# Reshaping a minibinder against a Pcc1-like subunit

A phenylalanine projects from a helix in the middle of this binding site, with leucines nearby, charged residues on either side and the edge of a β-sheet running alongside. It belongs to our target, the Pcc1-like subunit of the KEOPS complex from Halobacteria. All structures and outcomes here were computed, with each effect judged by comparing predicted interfaces, and nothing was measured.

Target sequence: MSSHDATLEFDYETPSRAELVATSVAREIGEIDDERSRTILERDGSCVRIDIDAEDVVALRAALNTWFSLVDVAERAADAGEAVLTAQ

Starting minibinder, 85 residues: SKLIFLGHFIDRETGNIYAVLRYEDGRGAVLMDNPEDEEPWEVLFEVEDEELAKKLFKIIKRGVEEEGLTAEEAIKLAEEFLKNQ

Modelled complex:
Amino acid sequence: MSSHDATLEFDYETPSRAELVATSVAREIGEIDDERSRTILERDGSCVRIDIDAEDVVALRAALNTWFSLVDVAERAADAGEAVLTAQ
Amino acid sequence: SKLIFLGHFIDRETGNIYAVLRYEDGRGAVLMDNPEDEEPWEVLFEVEDEELAKKLFKIIKRGVEEEGLTAEEAIKLAEEFLKNQ
């Protein structure tokens, strides 16, 4: 396997926010993984961890940029949900 | 070598991705990637301490997302912070 790997280790303010982010991005794992990279997603409390193992630096860069985009969307969705709850 | 990414944001004006990471030896870095460039990831800052990297990253992120700065302007603020350390 490739020597190109990276970990995303995102700590959130609450376990609830981490769960929202993790659940949102988990739906995309089957759509992203391919023969050039593999991804493992885990959540422990308020921390979301994404481990990426890629064939080469090009595949690693592509995977990282895709995951950064998906996490950004998930975080914005979590913000919207939290704003609704807080407004109650 | 293992890179551990601790945070990121996307500058919507440019599409560039900014990330903060630590190395296994405790050093930190702030990176930028322009998806249209052939070369991956540009190192904006590389510092001896993960916490300093996080501070530099937060200055850039806050400048872009909350203070209406361009990424270039926010990076200059981070550079000035670093000079005063």

In the starting model, the binder's first strand paired with the target's Thr7 and Glu9, while its sheet covered that central phenylalanine, Phe68. Each variant was made from the best design so far, called the parent, and compared with it.

## His8 to Tyr

The binder's His8 lay against the target's Phe10, Phe68 and Val71 and hydrogen-bonded to the Phe68 backbone. With tyrosine there, the variant scored above its parent and replaced it.

Tyr8 kept those packing partners and reached the target's Asp72 and Glu75, trading the old hydrogen bond for bonds to the Asp72 backbone and Glu75. A longer ring with a hydroxyl tip probably suits this greasy patch with a polar rim.

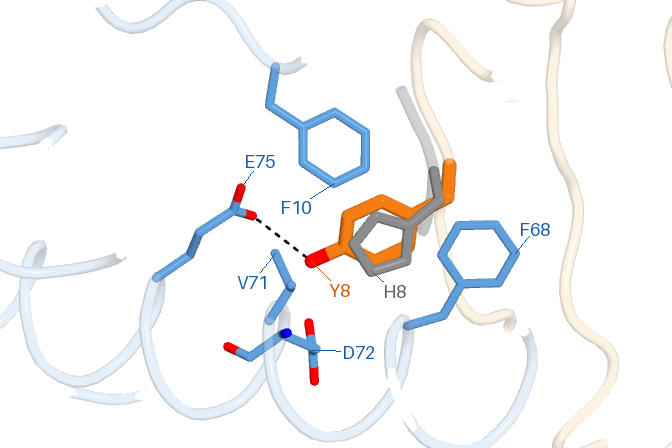
His8 to Tyr, with the old side chain in gray, the new one in orange and the target's Phe10, Phe68, Val71, Asp72 and Glu75 in blue. Each close-up shows one of several predicted models, with close polar atoms joined by dashes; the text counts only contacts that most of the models share.

## Leu21 to Ala

Leu21, on the binder's third strand, had no lasting contact with the target. Trimming it to alanine left the prediction about level, and the parent stayed. Ala21 made no steady contact either, so the interface apparently had little use for bulk here.

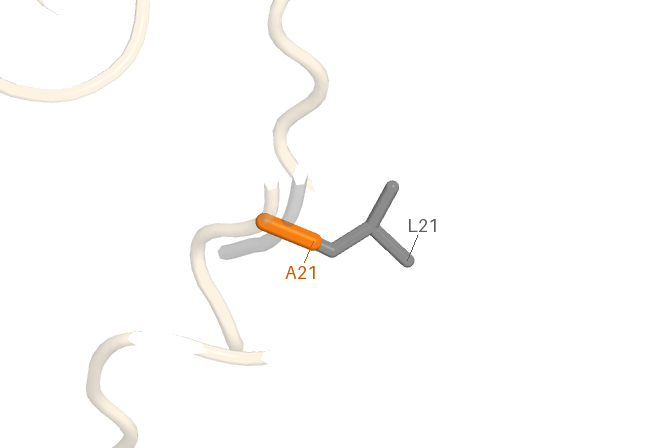
Leu21 to Ala, with no target residue near enough to draw.

## Asp37 to Glu

The binder's loop residue Asp37 hydrogen-bonded through its backbone to the target's Arg61. The calculation had no real preference for glutamate, which was not kept. Glu37 made the same bond, as one might expect when the main chain does the work.

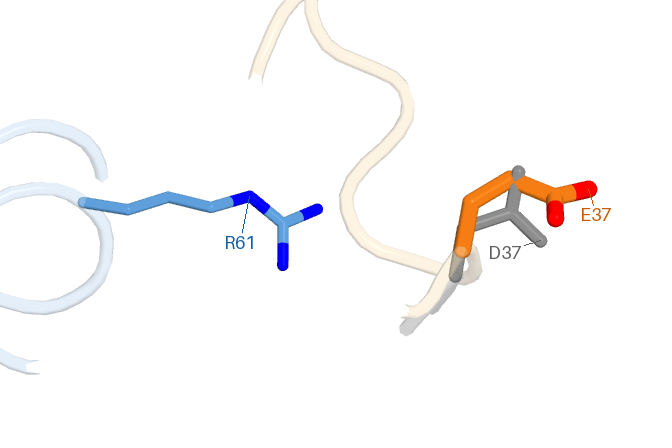
Asp37 to Glu beside the target's Arg61.

## Phe5 to Glu

Phe5 anchored the binder's first strand, pairing with the target's Thr7 and Glu9 while its ring nestled among Ala6, Leu8, Leu64 and Phe68. Glutamate was expected to hurt badly and was dropped.

The model could no longer place the binder with confidence. Most likely, losing the ring and pushing a charge into a hydrophobic pocket cost too much.

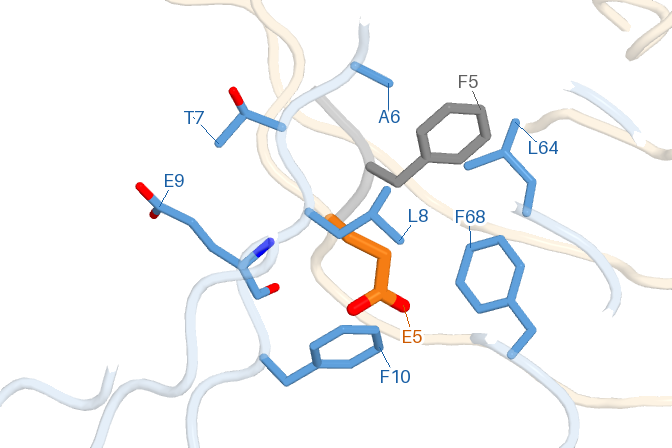
Phe5 to Glu among target residues including Ala6, Leu8, Leu64 and Phe68.

## Leu3 to Arg, Phe5 to Met and Ile17 to Val

Besides the Phe5 anchor, this variant changed the binder's Leu3, backbone-paired with the target's Thr7, and Ile17, which rested on the target's Asn65 and Phe68. It came out far behind in the prediction.

No reliable arrangement emerged. Shrinking side chains around the target's Phe68 may have loosened the fit, though the changes cannot be separated.

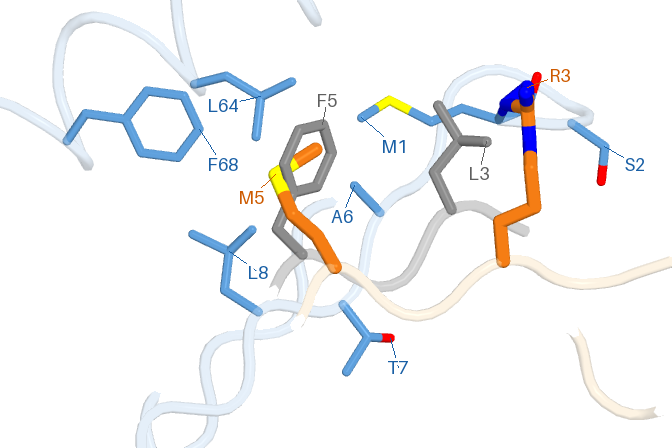
Phe5 to Met and Leu3 to Arg near the target's Thr7, Leu8, Leu64 and Phe68.

## Ile4 to Arg, Arg12 to Asn and Glu39 to Asp

In the parent, Ile4 leaned on the target's Glu9, Arg12 had no steady partner, and the Glu39 backbone bonded to the target's Arg61. The calculation disfavored the variant.

Arg4 formed a salt bridge with Glu9 but sat near the target's like-charged Arg49, and the binder's Arg22 lost its own bridge to Glu9. Asp39 only grazed Arg61. The new bridge may simply have displaced an old one.

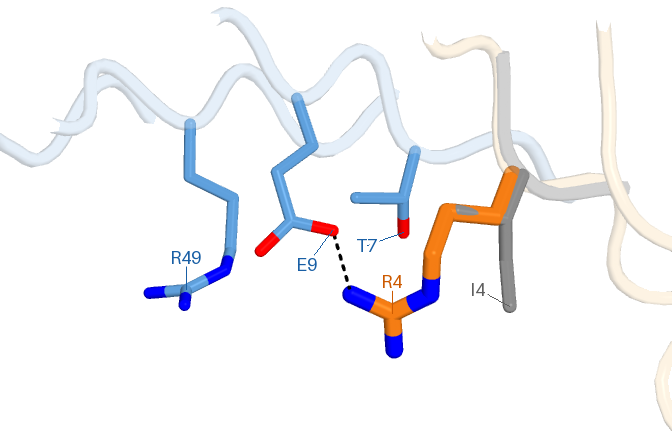
Ile4 to Arg near the target's Thr7, Glu9 and Arg49.

## Ile4 to Gln and Gly7 to Tyr

The binder's Ile4 touched the target's Glu9, and its loop residue Gly7 just brushed the target's Phe10. Changing both scored far below the parent.

Gln4 hydrogen-bonded to Glu9, while Tyr7 found no steady partner. These contacts do not explain so large a drop.

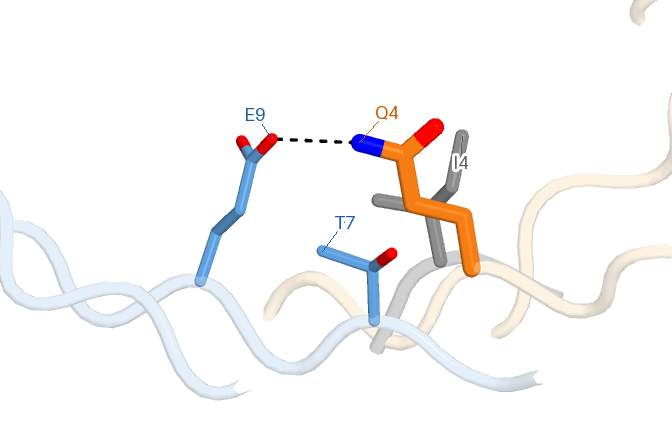
Ile4 to Gln beside the target's Thr7 and Glu9.

## Leu3 to Met, Phe5 to Met and Pro35 to Gln

Here the binder's strand-pairing Leu3 and pocket-filling Phe5 changed along with Pro35, which skimmed the target's Arg61 and Asn65. The combination was expected to hurt and was set aside.

Strand pairing survived, and Met5 touched the target's Thr7, Leu8 and Phe68, but no longer Ala6 or Leu64. A flexible chain may fill this pocket less well than a ring, although methionine was never tried alone.

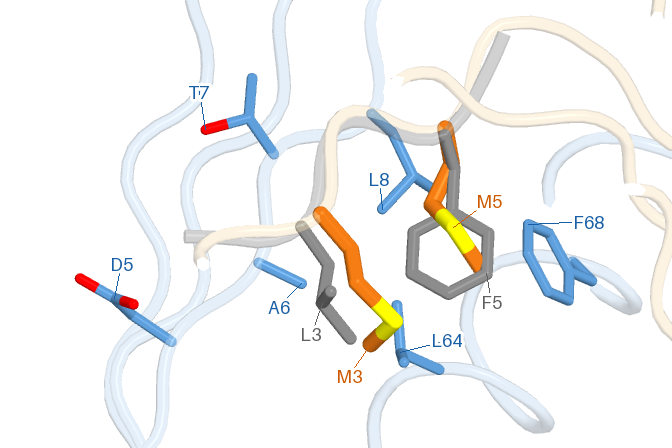
Phe5 to Met and Leu3 to Met near the target's Ala6, Thr7, Leu8, Leu64 and Phe68.

## Ile4 to Gln and Trp41 to Asp

The binder's Ile4 sat against the target's Glu9, and its Trp41 covered the target's Arg61 and Phe68. The calculation strongly disfavored this pair of changes.

The complex had no dependable predicted structure. Exchanging a large ring for a small acid plausibly hurt, but Gln4 had also appeared in the earlier steep drop, so either could be responsible.

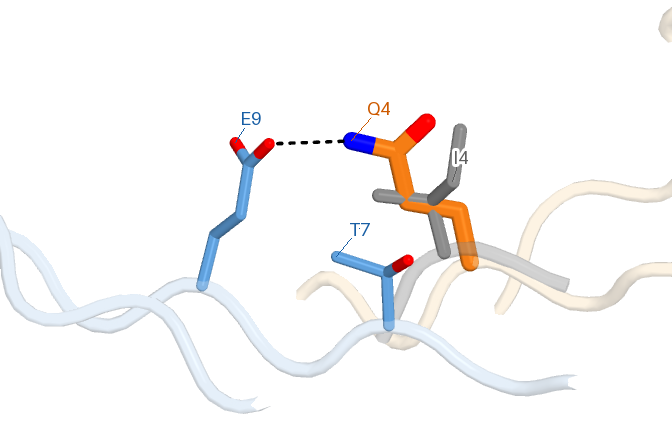
Ile4 to Gln with the target's Thr7 and Glu9.

## Arg12 to His and Asp33 to Leu

The binder's Arg12 had no steady contact, whereas Asp33, on its fourth strand, made a salt bridge to the target's Arg61 and a hydrogen bond to Asn65. The variant came out ahead in the prediction and became the parent.

Leu33 gave up both bonds and settled on the target's Leu64, while His12 grazed Asp72. The binder's Trp41 shifted from Phe68 toward the target's Val57 and Leu60. Broader hydrophobic packing may have outweighed the lost polar bonds, though neither change was isolated.

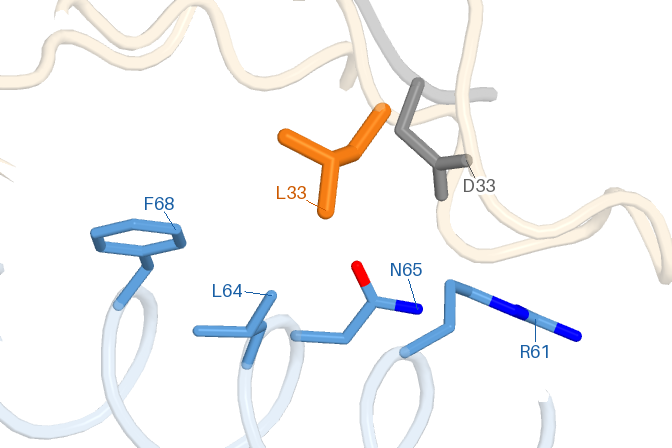
Asp33 to Leu beside the target's Arg61, Leu64, Asn65 and Phe68.

## Lys2 to Gln and Gly7 to Asp

The binder's Lys2 lay on the target's Asp5 and hydrogen-bonded to Thr7, close to the like-charged Arg49. Its Gly7 lightly touched the target's Phe10. This variant fell far below the parent in score.

Its placement was too uncertain to read contacts from. Lysine's charge may be useful near the target's Asp5 and Asp51, despite Arg49.

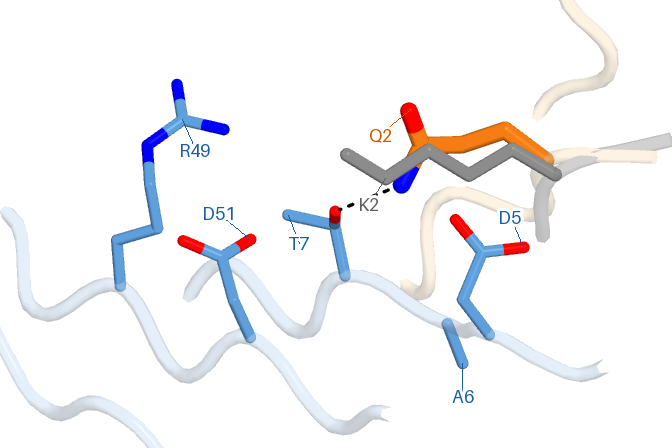
Lys2 to Gln near the target's Asp5, Thr7, Arg49 and Asp51.

## Leu21 to Ala on the His12, Leu33 parent

The binder's Leu21 still lacked a steady partner on the target. Alanine was expected to make little difference, and the parent was retained. Some contacts shuffled elsewhere, but Ala21 gained none of its own.

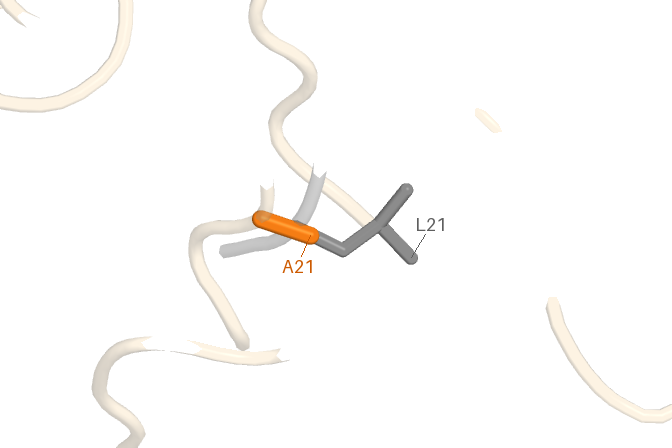
Leu21 to Ala, with no target residue within drawing range.

## Lys2 to Gln, Leu6 to Pro and Asp37 to Asn

In the parent, Lys2 touched the target's Asp5 and Thr7, Leu6 skimmed Glu9 and Phe10, and the Asp37 backbone bonded to Arg61. Together these changes were expected to hurt severely and were discarded.

Gln2 kept the Thr7 bond but left Asp5, Asn37 only brushed Arg61, and the binder's Leu33 lost the target's Leu64. Both ends of the interface seem to have loosened.

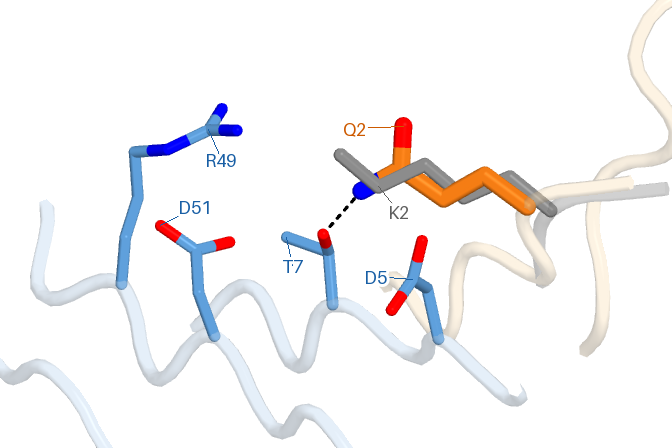
Lys2 to Gln with the target's Asp5, Thr7, Arg49 and Asp51.

## Leu6 to Pro, Gly7 to Asp and Leu21 to Ala

The binder's Leu6 and Gly7 formed a loop just grazing the target around Glu9 and Phe10, and Leu21 had no steady contact. The calculation favored this variant, and all its changes were carried forward.

The new residues touched just as little, so contacts do not explain the gain. Proline might stiffen the turn. Pro6 and Asp7 had each fared badly alongside Gln2, which casts suspicion on the loss of Lys2 without proving it.

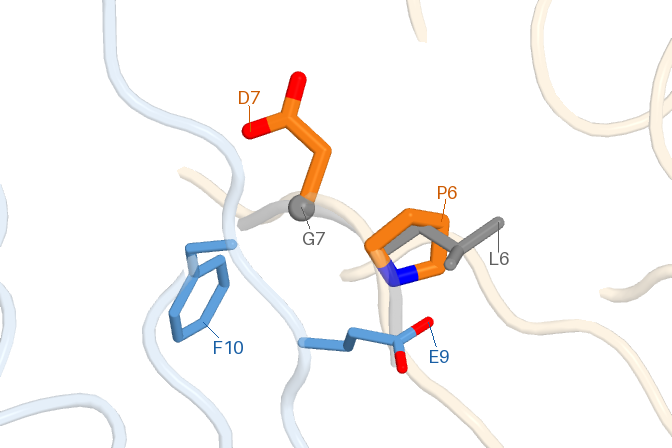
Leu6 to Pro and Gly7 to Asp near the target's Glu9 and Phe10.

## Leu33 to Trp

The binder's Leu33 now rested on the target's Leu64 and Asn65. Tryptophan scored about even with it and was not adopted.

Trp33 reached the target's Phe68 and hydrogen-bonded to Asn65, but the binder's Trp41 lost Leu60 and Arg61. The gains and losses probably cancelled.

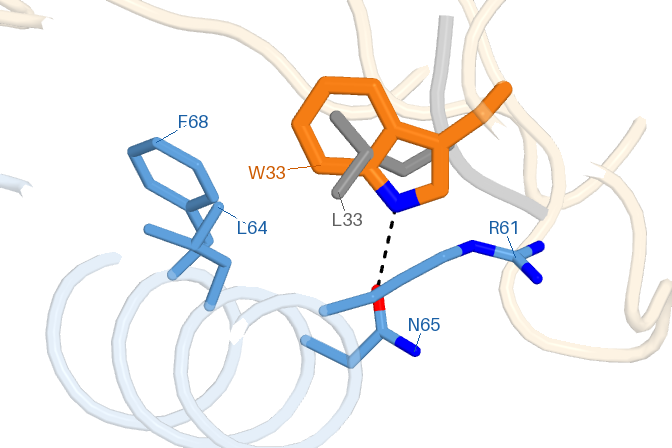
Leu33 to Trp among the target's Arg61, Leu64, Asn65 and Phe68.

## Asp7 to Leu, Glu38 to Asp and Pro40 to Phe

The binder's Asp7 brushed the target's Phe10, its Glu38 backbone bonded to the target's Arg61, and its Pro40 skimmed the same arginine. The variant came out roughly tied in the prediction, leaving the parent in place.

Asp38 moved to the target's Ala62 and Asn65, while Leu7 and Phe40 found little or nothing to cover. Extra hydrophobic bulk seems to offer little without a surface to meet.

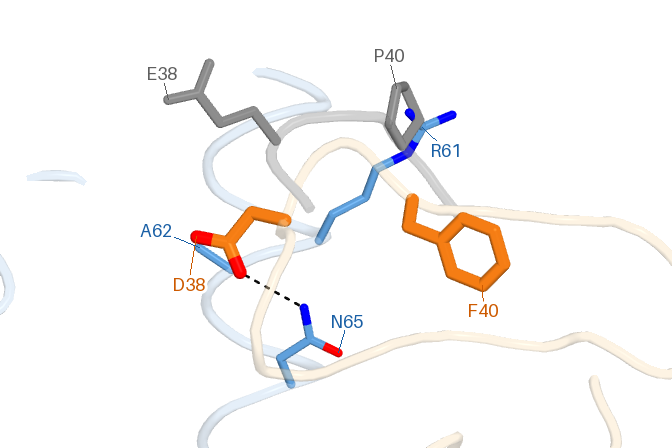
Glu38 to Asp and Pro40 to Phe near the target's Arg61, Ala62 and Asn65.

## Leu3 to Asn, Phe5 to Leu and Pro40 to Lys

The binder's Leu3 and Phe5 paired with the target's strand, with the ring against Leu8, Leu64 and Phe68, while Pro40 grazed Arg61. The changes put the variant far behind in the prediction.

No trustworthy binding position remained. Every variant lacking Phe5 had lost ground, suggesting that the ring matters, though only glutamate was tried alone.

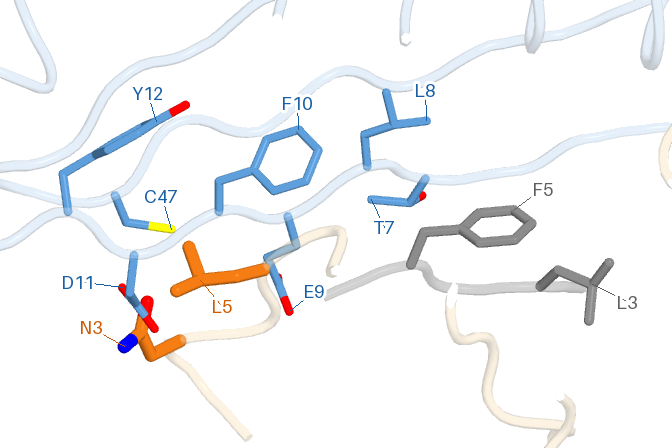
Phe5 to Leu and Leu3 to Asn, laid onto the parent's pose, near the target's Thr7, Leu8, Glu9 and Phe10.

## Tyr8 to Arg

The binder's Tyr8 spanned the target's Phe10, Phe68 and Val71 and hydrogen-bonded to Asp72 and Glu75. Arginine scored below it and was dropped.

Arg8 still touched the hydrophobic patch and made a salt bridge with Glu75, but lost Asp72. Tyrosine probably outdid both histidine and arginine by combining a flat ring with enough reach.

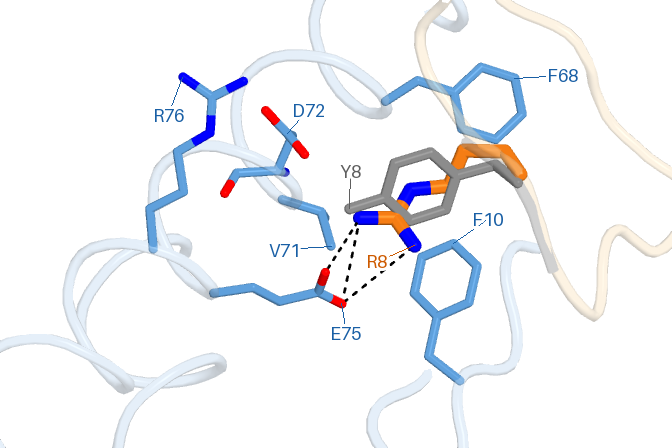
Tyr8 to Arg beside the target's Phe10, Phe68, Val71, Asp72 and Glu75.

## The final design

The best design carried Leu6 to Pro, Gly7 to Asp, His8 to Tyr, Arg12 to His, Leu21 to Ala and Asp33 to Leu. It scored far above the start, with a confidently predicted interface.

Final sequence: SKLIFPDYFIDHETGNIYAVARYEDGRGAVLMLNPEDEEPWEVLFEVEDEELAKKLFKIIKRGVEEEGLTAEEAIKLAEEFLKNQ

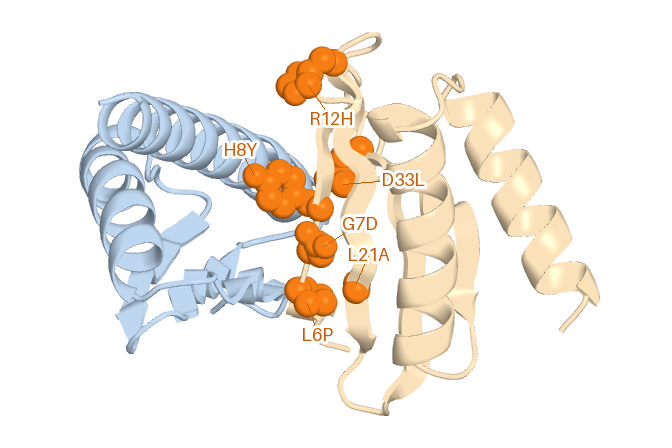
The final complex, with the target in pale blue, the binder in pale orange and side chains that differ from the start as orange spheres.

## What this target wants

The predictions favor a binder strand paired with the target's Thr7 and Glu9, backed by aromatic side chains. Binder position 5 did best with phenylalanine against the target's Leu8, Leu64 and Phe68, and position 8 with tyrosine reaching from that hydrophobic surface to Glu75. The binder's Ile17 and Ala19 completed the cover over Phe68.

Farther along the target helix, the models favor leucine or tryptophan at binder position 33. They also support keeping the binder's Trp41 over the target's Val57, Leu60 and Leu64, and its Lys2 beside Asp5, though that evidence came from combined changes. The binder's backbone at positions 37 to 39 held the target's Arg61, while position 21 was indifferent to trimming.

Above all, the calculations argue against an acid at binder position 5. They also warn against giving up a well-fitted ring for a salt bridge, or adding a charge that competes with an existing pair.